A helical minibinder against a Fangia hongkongensis RelE/ParE toxin

A tryptophan near the end of a short helix is the landmark of this site on the type II toxin-antitoxin system RelE/ParE family toxin from Fangia hongkongensis. Every effect on binding described here, like every structure, comes from calculation rather than experiment.

Target: MIKTFKHKGLKQLWEHGVSRGVQQKHVEKLLSILTALDNISNEQEILTLFYRLRPHQLHGKRNSWALDVNGNWRLTFELIDGDVYIVDYRDYH

Starting binder, 92 residues: EEEEEEEEERRKRYRELKEKQRNLFRQVLEQLSPKNGISEETRQEYLEQLANLIDPASHEEDPPASFLEIHAEIQKILEQILREAKEEARSQ

This is the structural model for those sequences.
Amino acid sequence: MIKTFKHKGLKQLWEHGVSRGVQQKHVEKLLSILTALDNISNEQEILTLFYRLRPHQLHGKRNSWALDVNGNWRLTFELIDGDVYIVDYRDYH
Amino acid sequence: EEEEEEEEERRKRYRELKEKQRNLFRQVLEQLSPKNGISEETRQEYLEQLANLIDPASHEEDPPASFLEIHAEIQKILEQILREAKEEARSQ
Repeated sequence: MIKTFKHKGLKQLWEHGVSRGVQQKHVEKLLSILTALDNISNEQEILTLFYRLRPHQLHGKRNSWALDVNGNWRLTFELIDGDVYIVDYRDYH
Repeated sequence: EEEEEEEEERRKRYRELKEKQRNLFRQVLEQLSPKNGISEETRQEYLEQLANLIDPASHEEDPPASFLEIHAEIQKILEQILREAKEEARSQ
């Protein structure tokens, strides 16, 4: 279950359906990813459901994951005891 | 003032839809558990359908289906899983 966000615009999107803080063309893909993310409980489900997004753990950060979403955009989060924390969405280039 | 009431109602409907999608998605994942007696081949086919819902195989930049359409697609996948699980049990 998603518990916390780092990205304010993404938080508003997920909690209230308010899209002003994210690019409109990313909204629906982000919602589909967040829907799945809210239902995962372990690492195997990350690898299975998001396999096309190239899921990988961040070096030196236990429980931290990254997904390649659109071009250079990545979604990052921490999975701790079946809950998801510190969800962030950034453009990396 | 009136706009604030409409915003509250919109947010309530959004939260209700989100809860329905969460429940459907959880049910799909539970049905795909190896403990439910489906074949690994069938399980992988449905996991691929879920993955395609999240990220379509094409690399097009067009936006995906709306949030409401995602709900309908998850429901279709669940119904198909339940039908095929029943049919497989009959065949064995």

Each step makes substitutions in the incumbent, the best binder so far, and is judged against it. Substitutions come in groups, so explanations are inferences.

Step 1 combines p.Arg26Thr, p.Leu53Thr and p.Glu61Tyr. Binder Arg26 hydrogen-bonds to the backbone of target Asn39, Leu53 grazes target Ser32, and Glu61 has no steady partner. Predicted binding is much weaker. Thr26 hardly reaches Asn39, probably being too short for the bond.

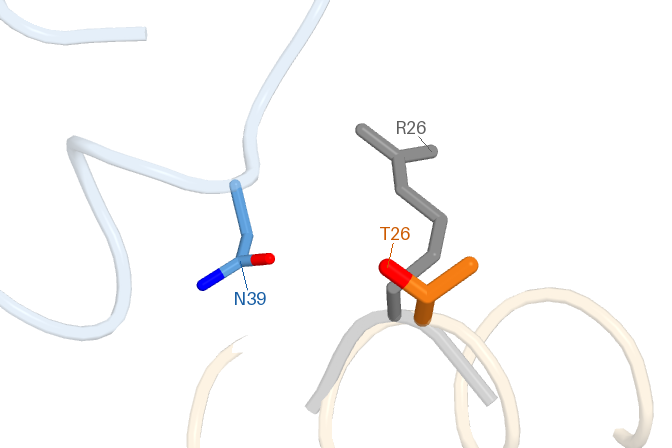
p.Arg26Thr beside target Asn39, with the old side chain gray, the new one orange and the target blue. Throughout, dashed lines are the polar contacts of just the one model drawn; the discussion ignores those that don't recur across predictions.

Step 2 tries p.Leu47Ile, p.Ala51Leu and p.Asp55Glu, where the binder rests on target Thr48, rests on Tyr51 and salt-bridges Lys29, respectively. The result is weaker predicted binding. Leu51 touches more of the target, but the longer Glu55 loses the salt bridge and its packing against target Arg52, which may matter more.

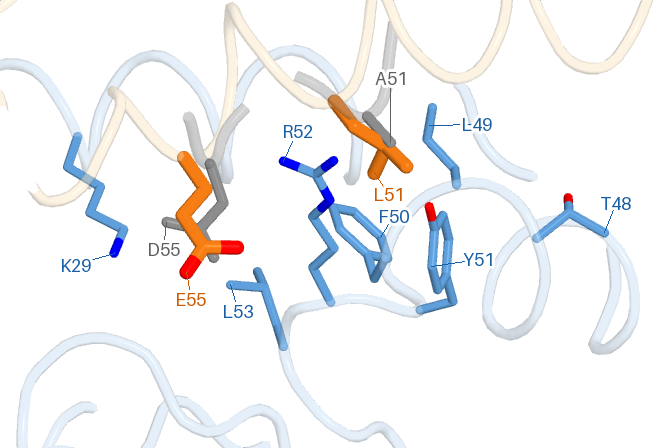
p.Ala51Leu and p.Asp55Glu with target Lys29 and Thr48 through Leu53.

Step 3 pairs p.Phe25Asn with p.Ala51Gly. Binder Phe25 lies against target Ala36, Asn39 and Leu49, and Ala51 against target Tyr51. Predicted binding weakens sharply, and the binder cannot be placed reliably. Both substitutions remove nonpolar surface, and glycine may also loosen the second helix.

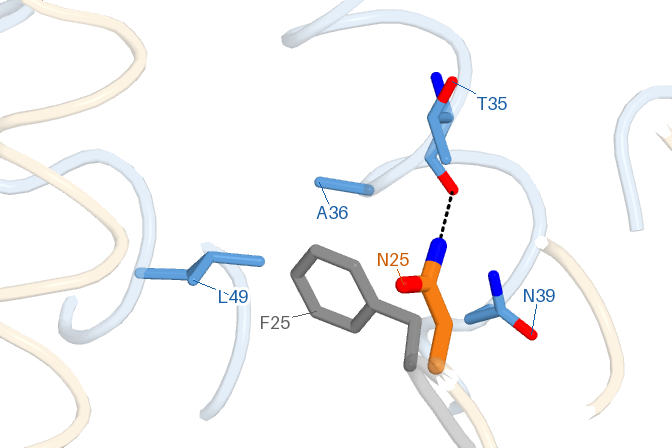
p.Phe25Asn with target Thr35, Ala36, Asn39 and Leu49.

Step 4 makes p.Phe25Gln and p.Leu29His, first-helix neighbors that both cover target Asn39 and Leu49. Binding is predicted to be weaker. Gln25 keeps only Asn39 and His29 merely brushes the surface, suggesting that this patch prefers hydrophobic cover.

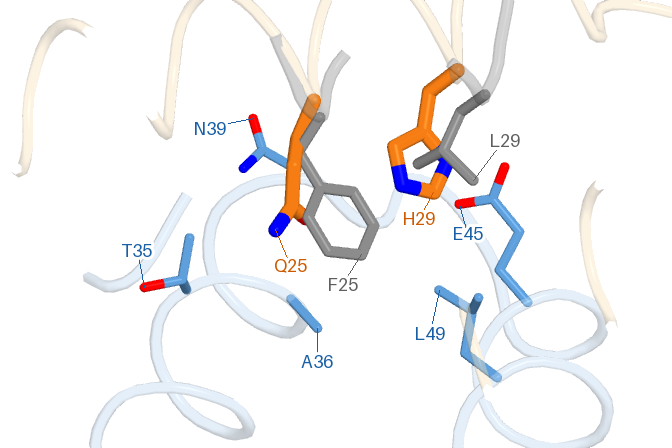
p.Phe25Gln and p.Leu29His near target Ala36, Asn39 and Leu49.

Step 5 brings p.Arg11Gln, p.Arg15Lys and p.Leu53Gln. Binder Arg11 leans on target His16, while the others skim target Glu15 and Ser32. Predicted binding comes out weaker. Gln11 adds hydrogen bonds to His16, so the contacts offer no clear explanation.

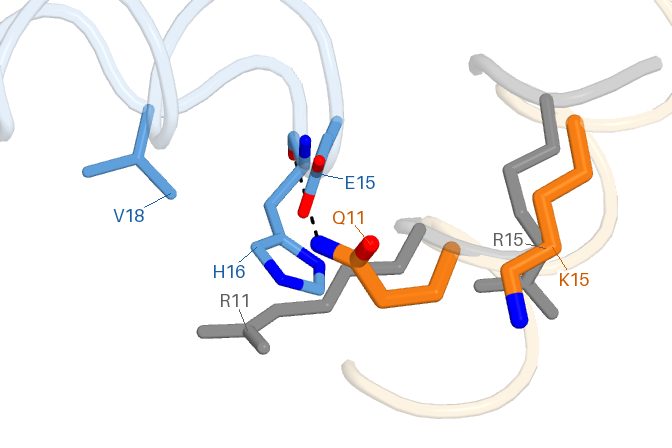
p.Arg11Gln and p.Arg15Lys with target Glu15, His16 and Val18.

Step 6 introduces p.Glu30Gln, p.Ala57Pro and p.Ala65Val. Binder Glu30 has no lasting contact, and the alanines graze target Arg52 and Glu28. Predicted binding is about the same, and the incumbent stays. The new residues are equally peripheral.

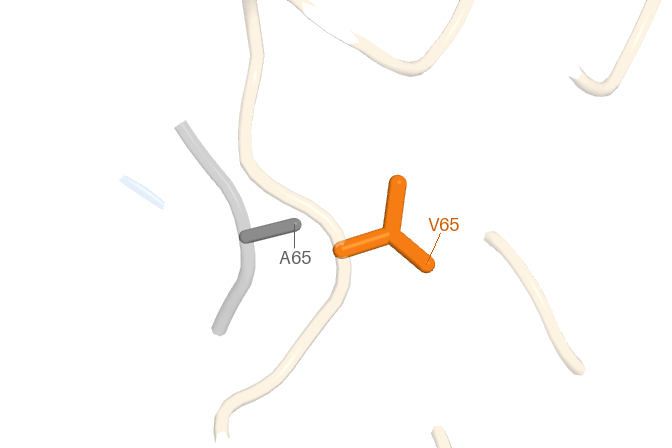
p.Ala65Val, with no target residue near enough to draw.

Step 7 makes p.Arg10Thr, p.Tyr14Lys and p.Pro64Glu. Binder Arg10 bonds to the backbone of target His16, and Pro64 brushes target Glu28. Binder Tyr14 lies along target Trp14 through Gly17 and hydrogen-bonds to the Leu13 and Trp14 backbone. Predicted binding is far weaker, with no trustworthy pose. Losing the ring and the backbone bonds is a plausible cause.

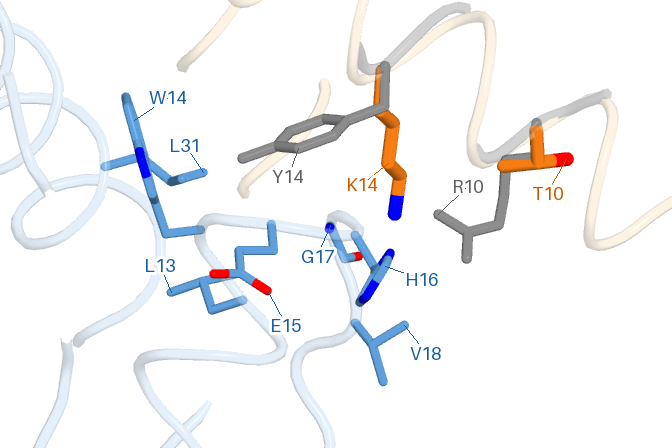
p.Tyr14Lys and p.Arg10Thr laid onto the incumbent's pose, near target Leu13 through Val18.

Step 8 combines p.Gln21Asn, p.Ala57Pro and p.Ser58Pro. Binder Gln21 grazes target Thr35; in the loop, Ala57 grazes target Arg52 and Ser58 has no steady partner. Predicted binding is stronger, making this the incumbent. Binder Arg22 now packs against target Met1 and Asp38 and bonds to the Asp38 backbone. The prolines make no steady contact but may stiffen the loop.

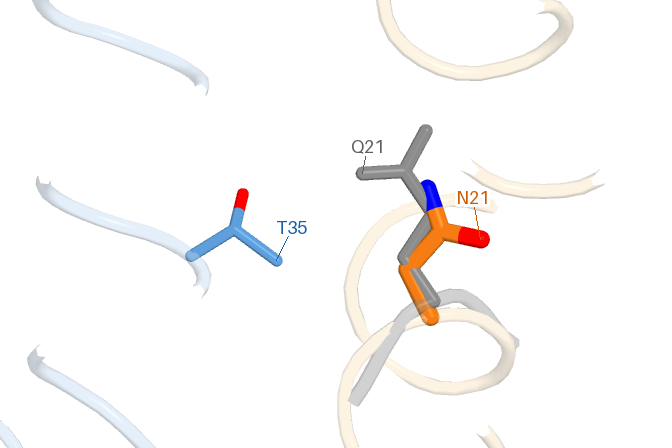
p.Gln21Asn beside target Thr35.

Step 9 tries p.Arg10Lys, p.Tyr14Met and p.Ile54Lys. Binder Arg10 and Tyr14 hold the target backbone around Trp14 and His16, and Ile54 sits on target Ala36, Leu49 and Phe50. Much weaker binding is predicted, and the pose shifts. The backbone bonds vanish and Lys54 lies against target Glu28 instead, presumably because a charge suits the nonpolar patch poorly.

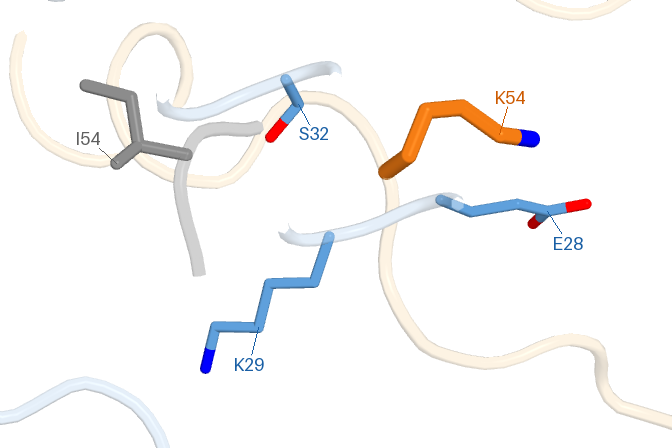
p.Ile54Lys with target Glu28, Lys29 and Ser32, the old binder laid onto the new pose.

Step 10 pairs p.Arg22Lys with p.Ile74Leu. Binder Arg22 salt-bridges target Asp38 and touches Met1, while Ile74 skims target Ser32 and Thr35. This variant has stronger predicted binding and becomes the incumbent. Lys22 keeps the salt bridge and now rests against target Trp14, a possible source of the gain, since Leu74 has no steady contact.

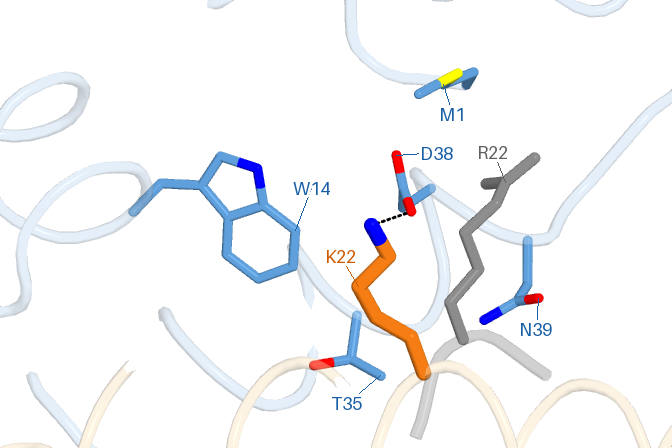
p.Arg22Lys with target Met1, Trp14, Thr35, Asp38 and Asn39.

Step 11 makes p.Leu29Arg, p.Pro56Ile and p.Pro63Lys. Binder Leu29 covers target Leu49, Pro56 meets target Glu28 and Lys29, and Pro63 nestles among target Leu13, Gly17, Ser19 and Val27. Predicted binding becomes much weaker. Arg29 gains a salt bridge to target Glu45 and a bond to Ser41, apparently too little to repay the packing lost at all three positions.

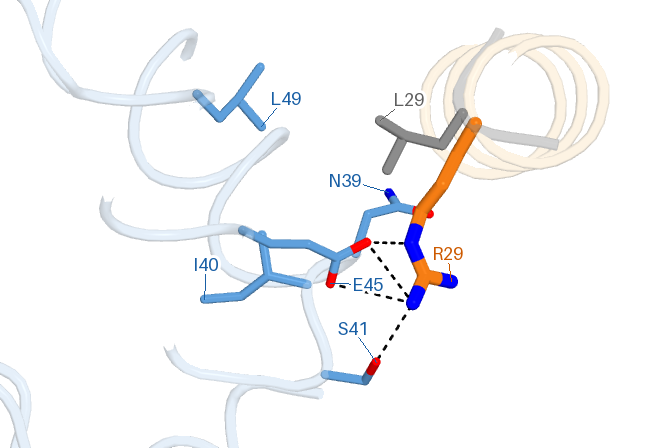
p.Leu29Arg with target Asn39, Ser41, Glu45 and Leu49.

Step 12 brings p.Gln31Leu, p.Glu48Asp and p.Asn52Glu. Binder Gln31 has no steady partner, Glu48 now only brushes target Tyr51 and Arg52, and Asn52 hydrogen-bonds to that arginine. Binding is predicted to be stronger, and the variant takes over as incumbent. Asp48 bonds to Tyr51, Glu52 packs against Arg52, and binder Asp55 gains a salt bridge to it. Acidic groups seem to suit this basic spot.

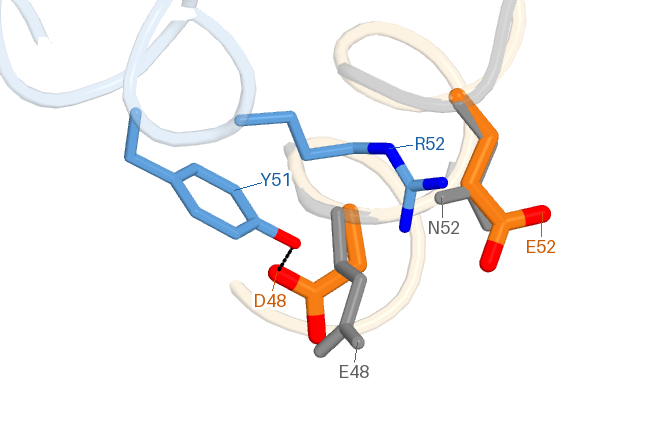
p.Glu48Asp and p.Asn52Glu with target Tyr51 and Arg52.

Step 13 pairs p.Arg11Glu with p.His59Glu. Binder Arg11 grazes target His16 and Val18, and His59 hydrogen-bonds to target Glu28. Predicted binding is far weaker. Glu11 bonds to His16, but Glu59 loses its partner, perhaps repelled by the like charge.

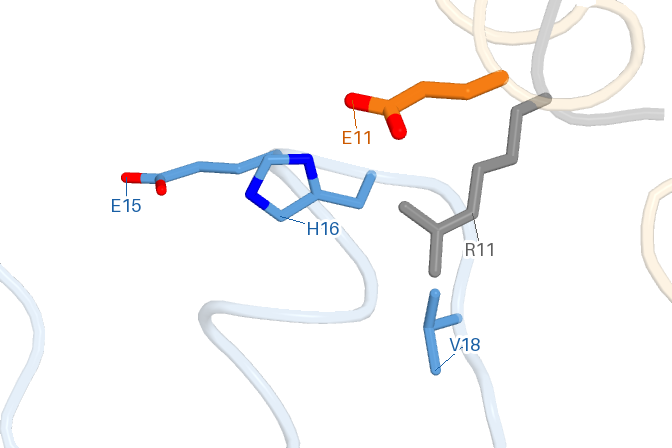
p.Arg11Glu with target Glu15, His16 and Val18.

Step 14 repeats p.Arg11Glu, near target His16, with p.Tyr14Phe, which removes the hydroxyl bonded to the target Leu13 and Trp14 backbone. Much weaker predicted binding follows. The ring still packs, but those bonds are gone. Glu11 again bonds to His16 and may itself share the blame.

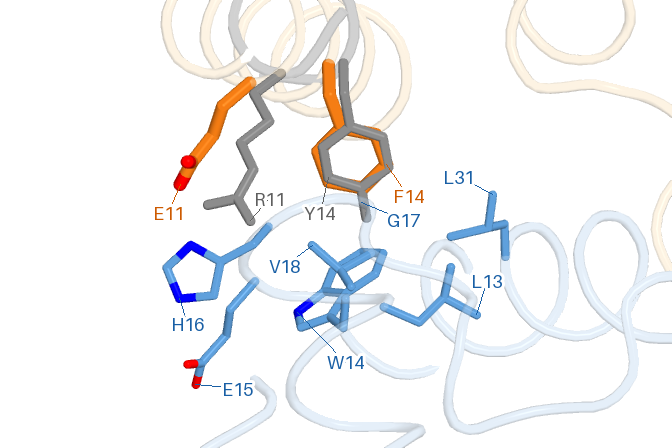
p.Tyr14Phe and p.Arg11Glu with target Leu13 through Val18 and Leu31.

Step 15 combines p.Tyr14Phe, p.Phe25Leu and p.His71Asn. Binder Tyr14 holds the same backbone, Phe25 spans target Thr35, Ala36, Asn39 and Leu49, and His71 has no lasting contact. Predicted binding weakens greatly. Phe14 lacks the backbone bonds and the smaller Leu25 misses Leu49; either could be responsible.

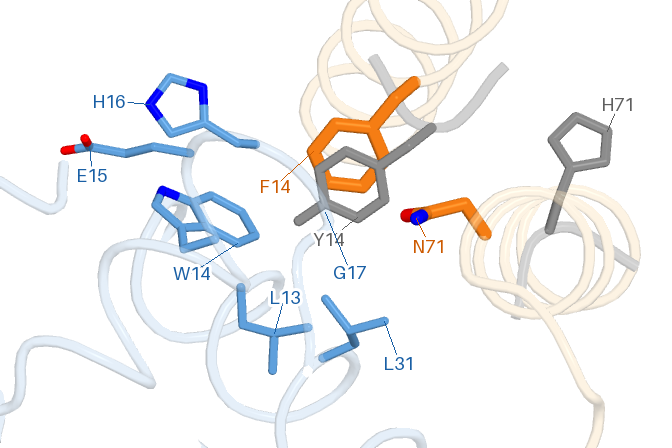
p.Tyr14Phe and p.His71Asn near target Trp14, His16 and Leu31.

Step 16 tries p.Phe25Trp, over target Ala36 and Leu49, and p.Ile70Thr, where the third helix meets target Glu28, Leu31 and Ser32. The prediction is for much weaker binding. Trp25 keeps the same partners, while Thr70 loses Ser32 and the binder loop loses packing. Extra bulk at 25 or lost hydrophobicity at 70 might explain it.

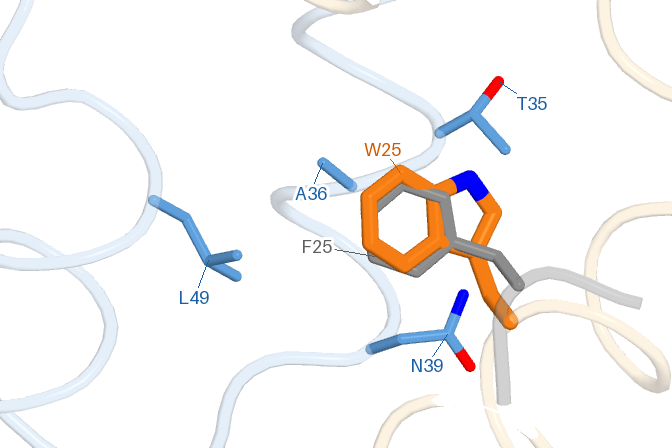
p.Phe25Trp with target Thr35, Ala36, Asn39 and Leu49.

Step 17 makes p.Ala51Leu, p.Pro56Gln and p.Pro58Met. Binder Ala51 touches target Tyr51 and Arg52, Pro56 lies on target Glu28 and Lys29, and Pro58 skims target Lys25. Predicted binding is weaker. Leu51 again spreads its contacts and Met58 reaches Glu28, but Gln56 loses touch, and the loop may be floppier.

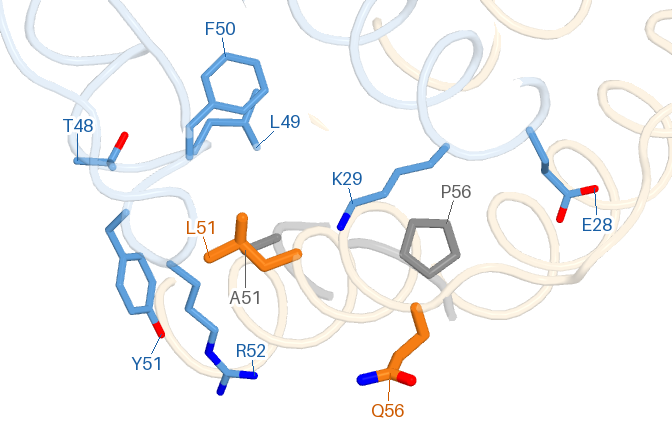
p.Ala51Leu and p.Pro56Gln with target Glu28, Lys29 and Thr48 through Arg52.

Step 18 combines p.Tyr14Phe, p.Leu53Asn and p.Ile70Val. Binder Tyr14 bonds to the backbone around target Trp14, Leu53 grazes target Ser32, and Ile70 packs against that serine, Glu28 and Leu31. Binding is predicted to be far weaker. Phe14 retains only target His16 and Val70 loses Ser32. The missing hydroxyl is a recurring suspect, though never tested alone.

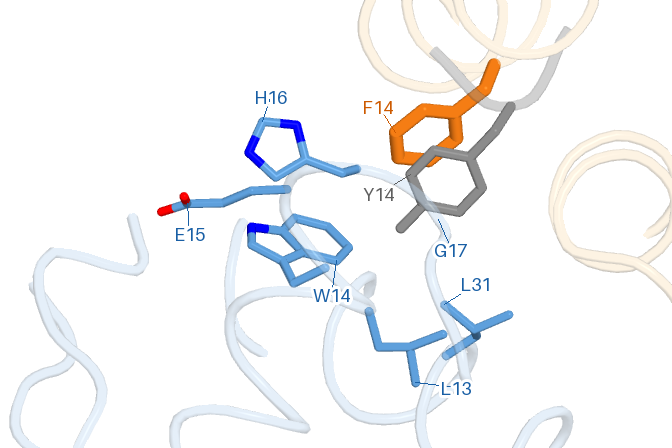
p.Tyr14Phe with target Leu13 through Gly17 and Leu31.

The best design is that of step 12, carrying the substitutions of steps 8, 10 and 12. Its predicted binding is far stronger than the starting binder's, with a confidently modelled interface.

Final binder: EEEEEEEEERRKRYRELKEKNKNLFRQVLELLSPKNGISEETRQEYLDQLAELIDPPPHEEDPPASFLEIHAELQKILEQILREAKEEARSQ

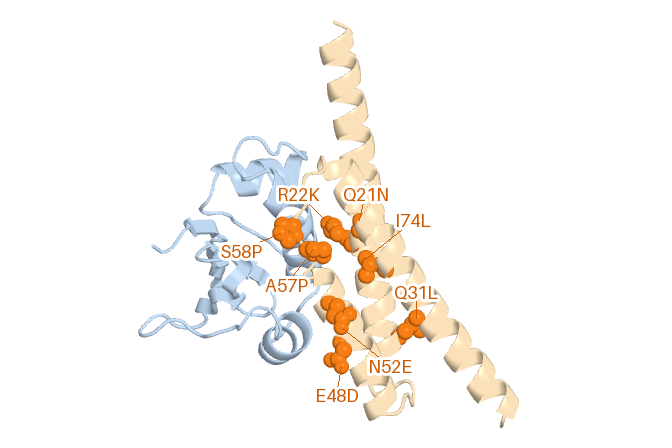
The final complex, target pale blue and binder pale orange, with changed side chains as orange spheres.

The predictions favor a binder that grips the backbone around target Trp14 with Tyr14 and Arg10, and sets Lys22 between that tryptophan and target Asp38. They favor hydrophobic binder residues Phe25, Leu29 and Ile54 over the target patch around Ala36 and Leu49, and Ile70 against target Leu31 and Ser32. Near target Lys29, Tyr51 and Arg52, they favor acidic Asp48, Glu52 and Asp55 with a small Ala51. Binder prolines 56 and 63 supply close packing, and His59 a partner for target Glu28.

Although no substitution is tested alone, the predictions argue against removing the binder's Tyr14 hydroxyl, resizing Phe25, putting polar groups on the hydrophobic patch or adding acid near target Glu28. New hydrogen bonds or salt bridges do not by themselves ensure stronger predicted binding.